# A nanobody against dual specificity protein phosphatase 22

An arginine stood out at this site on the target, a positive charge beside a patch of leucine, valine and phenylalanine side chains. The target was the tyrosine-protein phosphatase domain of dual specificity protein phosphatase 22 from Xenopus laevis, and the binder was a nanobody (VHH). Every structure and outcome here came from computation, and no affinity was measured.

Target sequence: GMNKILTGLFLGNFKDARDVEQLHKNNITHILSIHDSARPMLEGMKYLCIPASDSPSQNLIQHFKDSIAFIHECRLKGEGCLVHCLAGVSRSVTLVVAYVMTVTDFGWEDSLSAVRGARTCANPNMGFQKQLEDFGKCEVH

Starting nanobody: QLQLVESGGGLVQAGGSMRLSCAASRNVELMLMGWHRQAPGKQRELVAKIFENMTKYADSVKGRFTISRDNTKNTVYLQMNSLKVEDTAVYYCAAKDFTNGRYYWGQGTQVTVSS

Modelled complex:
């Protein structure tokens, strides 16, 4: 199932993104979908869809600011945002870690550790870890 | 605008404890809250910060200080135990709204630790 990372922020896999019962239970109104074939799937949800592969060479850092804004907009409304990819291990985790880094000013390692505490399978690929490290150097003072 | 008001500072003997409070004038639930301190002749330094249940501490205070918050009162606390003379400083409450990058600061409260 999906895991709660922060109030109104959830991380999950492709099955979780289609589980209408769990989506309603968690008051999910926003879905951030990041995988090769990301597209809106359910009516009544606000989507941000990012086509991306789970490859170390895939540029995710270009999507961090829009993803952070999308997540935060939902949380300001007191609603739930699900961030997901296919397995909920690498691509979606990377975006959520970038969000945590932004709102806490933690470094990428501490932020990933916090996320992994809620979702133990979280494991961004090496290229994404490098991009999180680079993001912390450029965007956080 | 957001106003932050610190309280709870004062004089305390080394080894003692003290609790600081920071009252916010409005809801700060989605903001990064923290405590910083400035000793005479030194730069202001981070002591602790909190966002929801996520916390981080300066190495110099780990295990002795605890930051917490009560959202129903819009209040953030710093529990300081096992105080040392080098903890003497003016302690400032801070809030950061990441959407505009703006930092908000309280006026500070003096903590003096005597030997």
């Amino acid at each position: 199932g999906m895991n709660k990372i922060l109030t109104g922020l959830f991380l999950g896999n492709f099955k979780d993104a289609r589980d209408v019962e769990q989506l309603h239970k968690n008051n999910i109104t926003h879905i951030l979908s990041i995988h090769d074939s990301a597209r809106p799937m359910l009516e009544g949800m606000k989507y941000l869809c990012i086509p991306a592969s789970d490859s170390p060479s895939q540029n995710l850092i270009q999507h961090f600011k829009d993803s952070i804004a999308f997540i935060h907009e939902c949380r300001l409304k007191g609603e739930g945002c699900l961030v997901h990819c296919l397995a909920g291990v690498s691509r979606s985790v990377t975006l959520v870690v970038a969000y945590v880094m932004t709102v806490t000013d933690f470094g990428w390692e501490d932020s990933l550790s916090a996320v992994r505490g809620a979702r133990t399978c979280a494991n961004p690929n090496m290229g994404f870890q490098k991009q999180l490290e680079d993001f912390g150097k450029c965007e956080v003072h | 605008q957001l106003q932050l008001v610190e309280s709870g500072g004062g004089l305390v003997q080394a080894g003692g404890s003290m609790r600081l409070s920071c009252a916010a004038s409005r809801n700060v639930e989605l903001m990064l809250m923290g405590w910083h301190r400035q000793a005479p002749g030194k730069q202001r330094e981070l002591v602790a910060k909190i966002f929801e249940n996520m916390t981080k501490y300066a190495d110099s205070v780990k295990g002795r200080f605890t930051i917490s918050r009560d959202n129903t009162k819009n209040t953030v606390y710093l529990q300081m135990n096992s105080l040392k003379v080098e903890d003497t400083a003016v302690y400032y409450c801070a809030a950061k709204d990441f959407t505009n990058g703006r930092y908000y600061w309280g006026q500070g409260t003096q903590v003096t630790v005597s030997s």

Numbering runs sequentially along each chain and follows no antibody scheme. Each variant was made from, and compared with, the best design so far, called the reference. All changes were in the binder, within its three binding loops, CDR1 to CDR3.

## CDR2 between target Arg75 and Phe106

The first variant combined E52R and N53V. Binder Glu52 had formed a salt bridge with target Arg75, lain against Leu6 and Thr7, and hydrogen-bonded to the side chain and backbone of Thr7. Binder Asn53 had only grazed target Leu6. Relative to the reference, the pair greatly weakened the predicted association. The binder could no longer be placed reliably. An arginine facing target Arg75 might have been repelled, but the two changes were not separated.

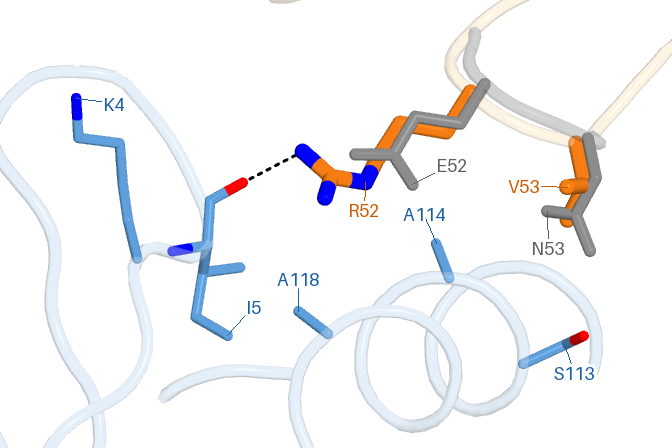
E52R and N53V are shown near target Lys4, Ile5 and Ala114, with the old binder laid onto the new pose, old side chains gray, new ones orange and target residues blue. In every panel, a dashed line is a polar contact in that particular model; the text counts only contacts that most of the models share.

M54V shortened a methionine that had rested among target Leu6, Val100, Phe106 and Ala114. Per the model, binding moved sharply downward. Valine kept only Phe106, and binder Phe51 also lost touch with target Leu6. The shorter side chain probably could not span this hydrophobic patch.

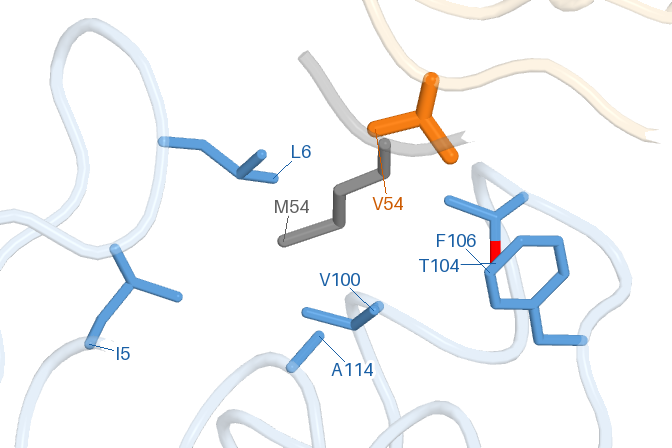
M54V is shown with target Leu6, Val100, Phe106 and Ala114.

E52W put tryptophan in place of the glutamate that had engaged target Leu6, Thr7 and Arg75. This variant was dropped, with far worse predicted binding. No dependable arrangement of the complex emerged. A bulky, uncharged ring was presumably a poor substitute for a carboxylate that accepted hydrogen bonds and paired with a positive charge.

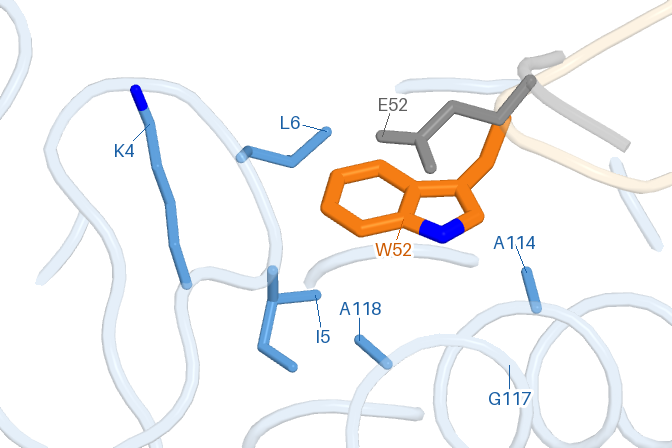
E52W is shown near target Lys4, Leu6 and Ala114, with the old binder laid onto the new pose.

## Around target Val103

L32T and F98Y came together. Binder Leu32 had leaned on target Thr104 and Asp105, while binder Phe98 had covered target Ile68, His72, Thr102 and Val103. The pair weakened the modelled association relative to the reference, still the starting design. Thr32 exchanged the leucine's packing for a hydrogen bond to the backbone of target Val103, and Tyr98 kept the ring's partners except Ile68. Lost packing may have outweighed the new bond.

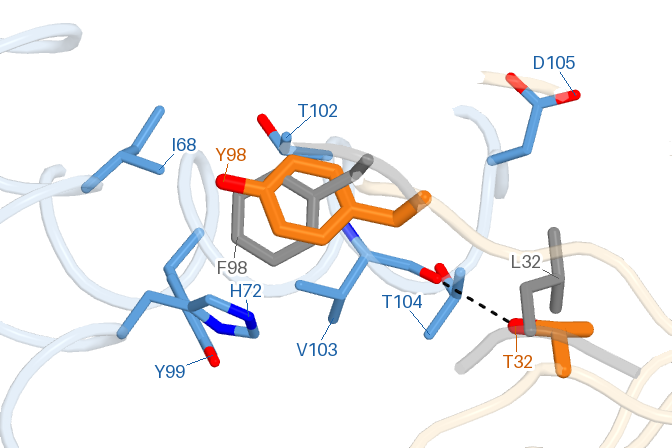
L32T and F98Y are shown with target Ile68, His72, Val103, Thr104 and Asp105.

F98Y alone added a hydroxyl to the ring lying against target Ile68, His72, Thr102 and Val103. Computed binding moved slightly upward, and this variant became the reference. Tyrosine touched the same residues, so the contacts did not explain the gain. The comparison did point to L32T as the likely liability in the preceding pair.

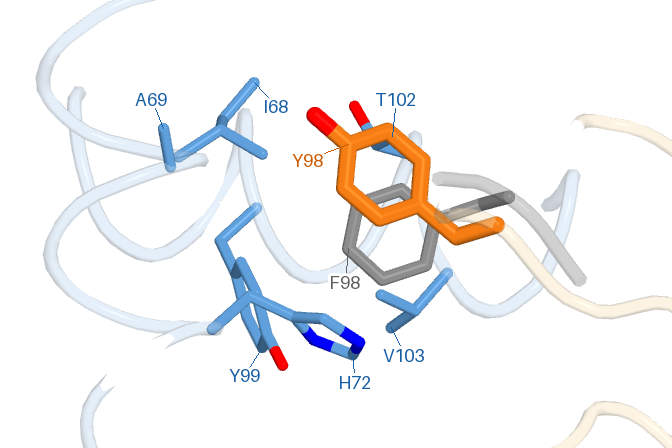
F98Y is shown with target Ile68, His72, Thr102 and Val103.

F51Y made the same substitution in CDR2, where binder Phe51 had contacted target Leu6, Val103 and Thr104. The variant was a keeper, predicted to bind better, and the reference now carried F51Y and F98Y. Tyr51 preserved that packing and added a hydrogen bond to target Arg75. Tyrosine plausibly suited this border between nonpolar and charged surface, offering its ring to one and its hydroxyl to the other.

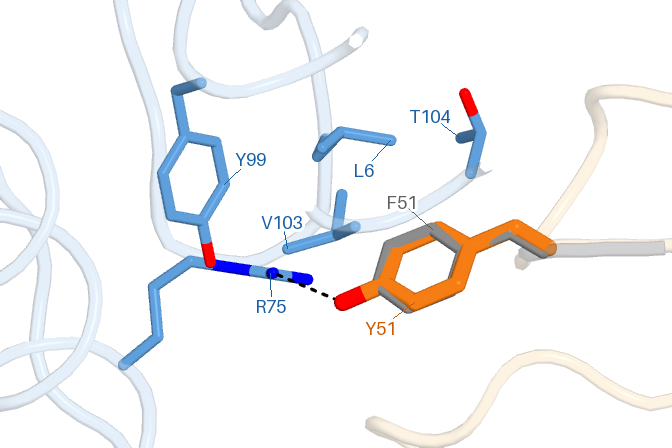
F51Y is shown with target Leu6, Arg75, Val103 and Thr104.

Y51S and Y98S replaced both tyrosines, which had met at target Val103 and extended toward Leu6 and Arg75 on one side and Ile68 and His72 on the other. Together they weakened the predicted association. Ser51 touched target Thr104 and hydrogen-bonded to the Val103 backbone, while Ser98 reached only Val103. Binder Met54 also lost target Leu6 and Ala114. The serines probably buried too little surface, though their separate costs were unknown.

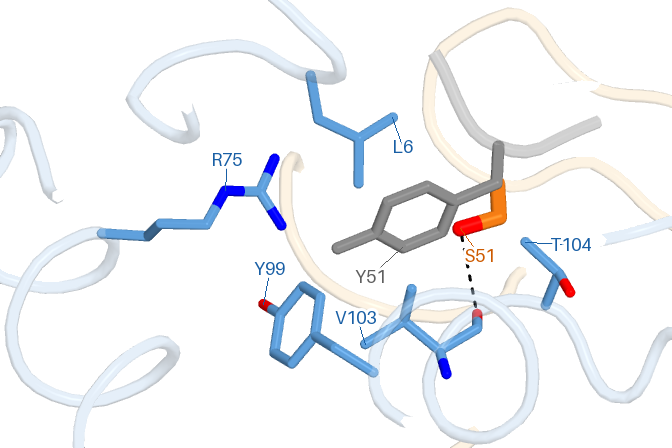
Y51S is shown with target Leu6, Arg75, Val103 and Thr104.

## The flanks at target Leu76, Asp105 and Asp110

L30Y enlarged a CDR1 leucine that, in the reference, sat against target Arg75 and Leu76. Modelled binding moved neither clearly up nor down, and leucine stayed. Tyr30 retained both partners and hydrogen-bonded to the Arg75 backbone, while binder Met54 lost target Val100. The extra bond evidently brought no net benefit.

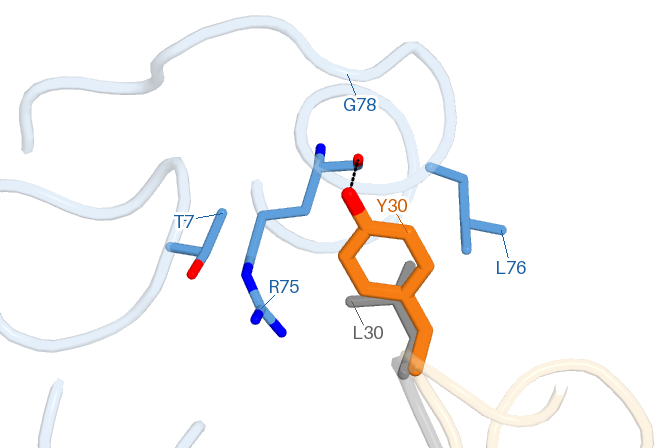
L30Y is shown with target Thr7, Arg75, Leu76 and Gly78.

K56H and K96R altered two binder lysines. Lys56 had touched target Phe106 and formed a salt bridge with Asp110, and Lys96 had paired with target Asp105. The prediction was essentially no gain, no loss, so the reference stood. His56 kept only target Phe106, and Arg96 hydrogen-bonded to target His141 and the Thr102 backbone. Both salt bridges disappeared, but a new one between binder Lys49 and target Asp105 may have compensated.

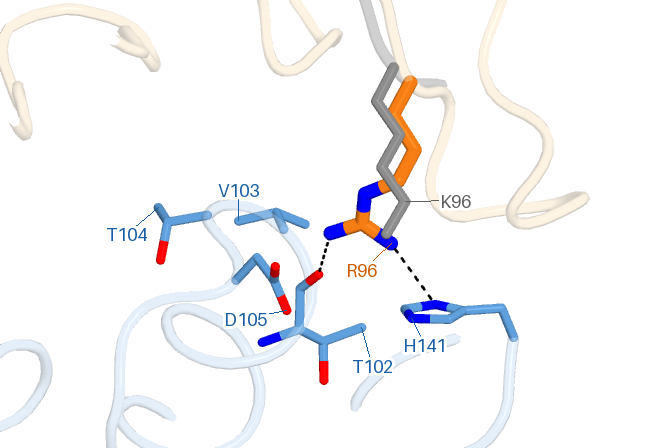
K96R is shown with target Thr102, Asp105 and His141.

## CDR2 along target Leu6 and Thr7

Y51L and E52V changed neighbours that had both contacted target Leu6 and Arg75, with the glutamate also bonding to Thr7. Relative to the reference, they greatly weakened the computed association. The binder's position was too uncertain for new contacts to be read. Neither side chain could form hydrogen bonds, which may have left this stretch without a polar anchor.

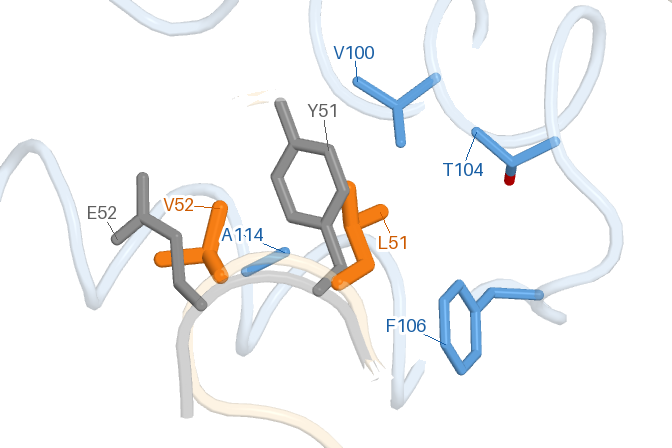
Y51L and E52V are shown near target Val100, Thr104, Phe106 and Ala114, with the old binder laid onto the new pose.

Y51V and E52I replaced the same partners of target Leu6, Thr7 and Arg75 with a different aliphatic pair. Per the model, binding moved steeply downward. Again there was no trustworthy placement, consistent with a need for polar chemistry at one or both positions.

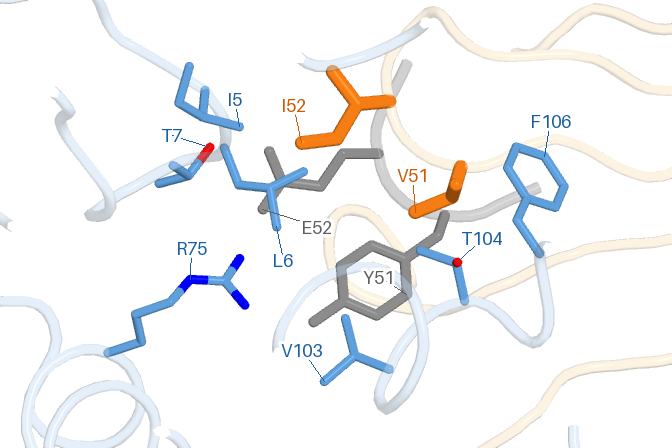
Y51V and E52I are shown with target Leu6, Thr7, Arg75 and Val103.

Y51L alone exchanged the ring that had touched target Leu6, Val103 and Thr104 and bonded to Arg75. It brought neither clear gain nor loss in predicted binding, and tyrosine stayed. Leu51 held only target Leu6 and Thr104. Meanwhile binder Tyr98 left target Ile68 and His72 and hydrogen-bonded to Asp105 and the Thr102 backbone, perhaps making up the difference. The bond from Tyr51 therefore seemed dispensable, implicating E52V in the earlier result with Y51L.

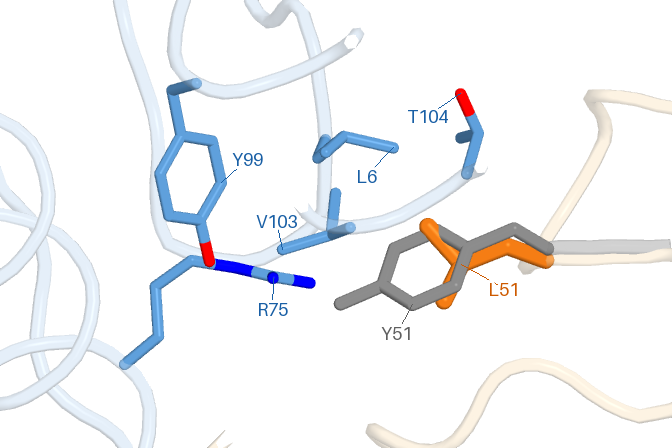
Y51L is shown with target Leu6, Arg75, Val103 and Thr104.

M54I and K56H replaced the methionine spanning target Leu6, Val100, Phe106 and Ala114 and the lysine contacting target Phe106 and Asp110. They did not appreciably alter the predicted association and were not carried forward. Both new residues touched Phe106, and Ile54 also reached Ala114. Isoleucine branches near the backbone just as valine does, so branching alone could not explain the M54V result. Its extra carbon may have helped, although the surrounding binder sequence also differed.

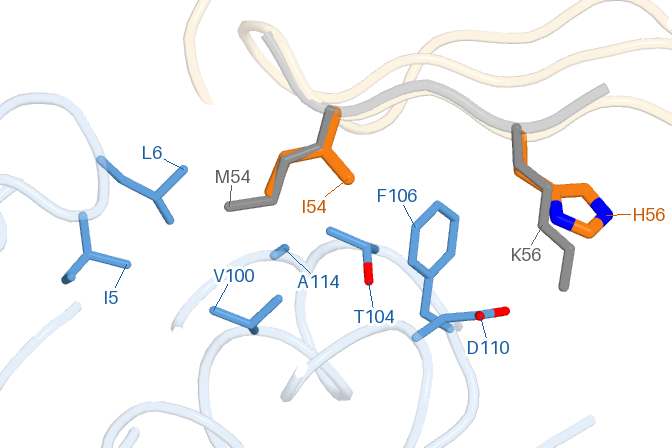
M54I and K56H are shown with target Leu6, Phe106, Asp110 and Ala114.

E52T put a short, neutral, polar side chain where glutamate had touched target Leu6 and bonded to Thr7 and Arg75. Computed binding moved downward, and glutamate stayed. Thr52 merely brushed target Leu6, without the hydrogen bonds or salt bridge. Polarity alone was apparently insufficient without glutamate's reach and negative charge.

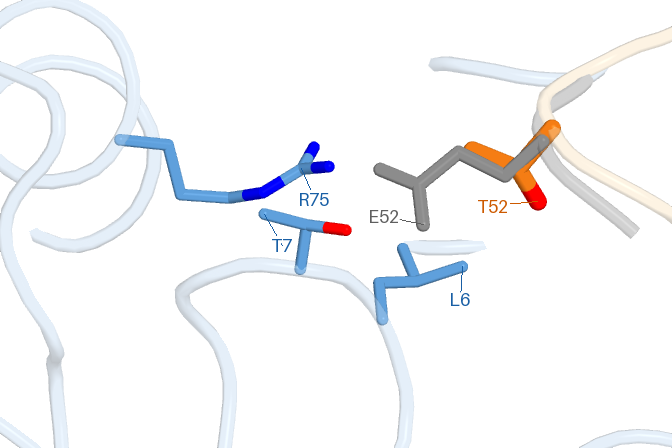
E52T is shown with target Leu6, Thr7 and Arg75.

## The target helix from His72 to Leu76

L30M and T99P changed the CDR1 leucine resting on target Arg75 and Leu76 and a CDR3 threonine that had only skimmed target His72 and Leu76. The variant was kept as the new reference, with slightly better predicted binding. Met30 had the same partners as leucine, and Pro99 made no consistent contact, leaving the gain unexplained by contacts. Methionine might have fitted more closely, or proline might have stiffened the loop, but neither was tried alone.

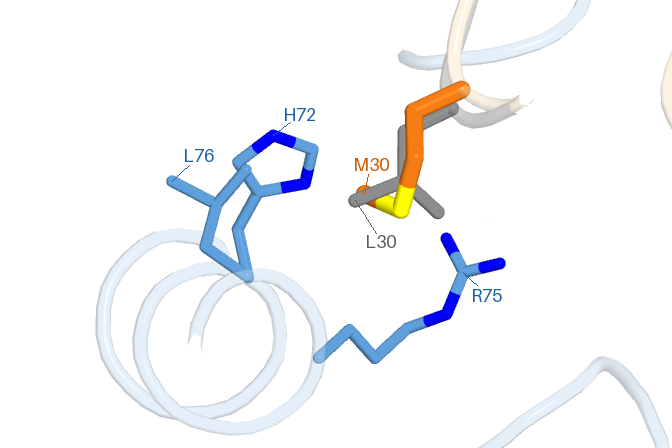
L30M is shown with target His72, Arg75 and Leu76.

## The interface as a whole

That variant was the best overall, carrying L30M, F51Y, F98Y and T99P. It was predicted to bind far better than the start, and its interface was modelled with confidence.

Final nanobody: QLQLVESGGGLVQAGGSMRLSCAASRNVEMMLMGWHRQAPGKQRELVAKIYENMTKYADSVKGRFTISRDNTKNTVYLQMNSLKVEDTAVYYCAAKDYPNGRYYWGQGTQVTVSS

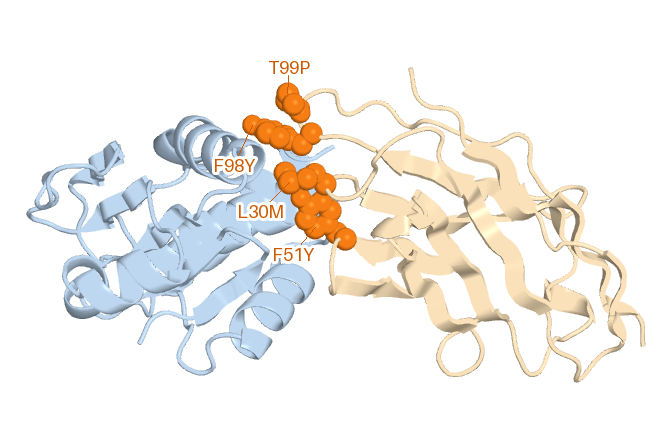
The final complex is shown with the target pale blue, the binder pale orange and side chains that differ from the start as orange spheres.

Above all, the predictions favored glutamate at binder position 52, facing target Thr7 and Arg75. Every variant that replaced it fared worse. At binder position 54 they favored a hydrophobic side chain long enough to reach target Phe106 and Ala114, with methionine covering the most partners and isoleucine tolerated alongside K56H. Around target Val103, they preferred tyrosine to phenylalanine at binder position 51 and, slightly, at 98, although leucine served about as well at 51. Binder Leu32 appeared worth keeping against target Thr104 and Asp105.

The flanks were more permissive, accepting leucine, tyrosine or methionine at binder position 30, and His56 together with Arg96. Binder Lys49 and Tyr103 both hydrogen-bonded to target Asp105 in the final model, but neither was varied. The predictions argued against giving up the carboxylate at binder position 52, shortening 54 to valine, putting threonine at 32, or reducing both 51 and 98 to serine.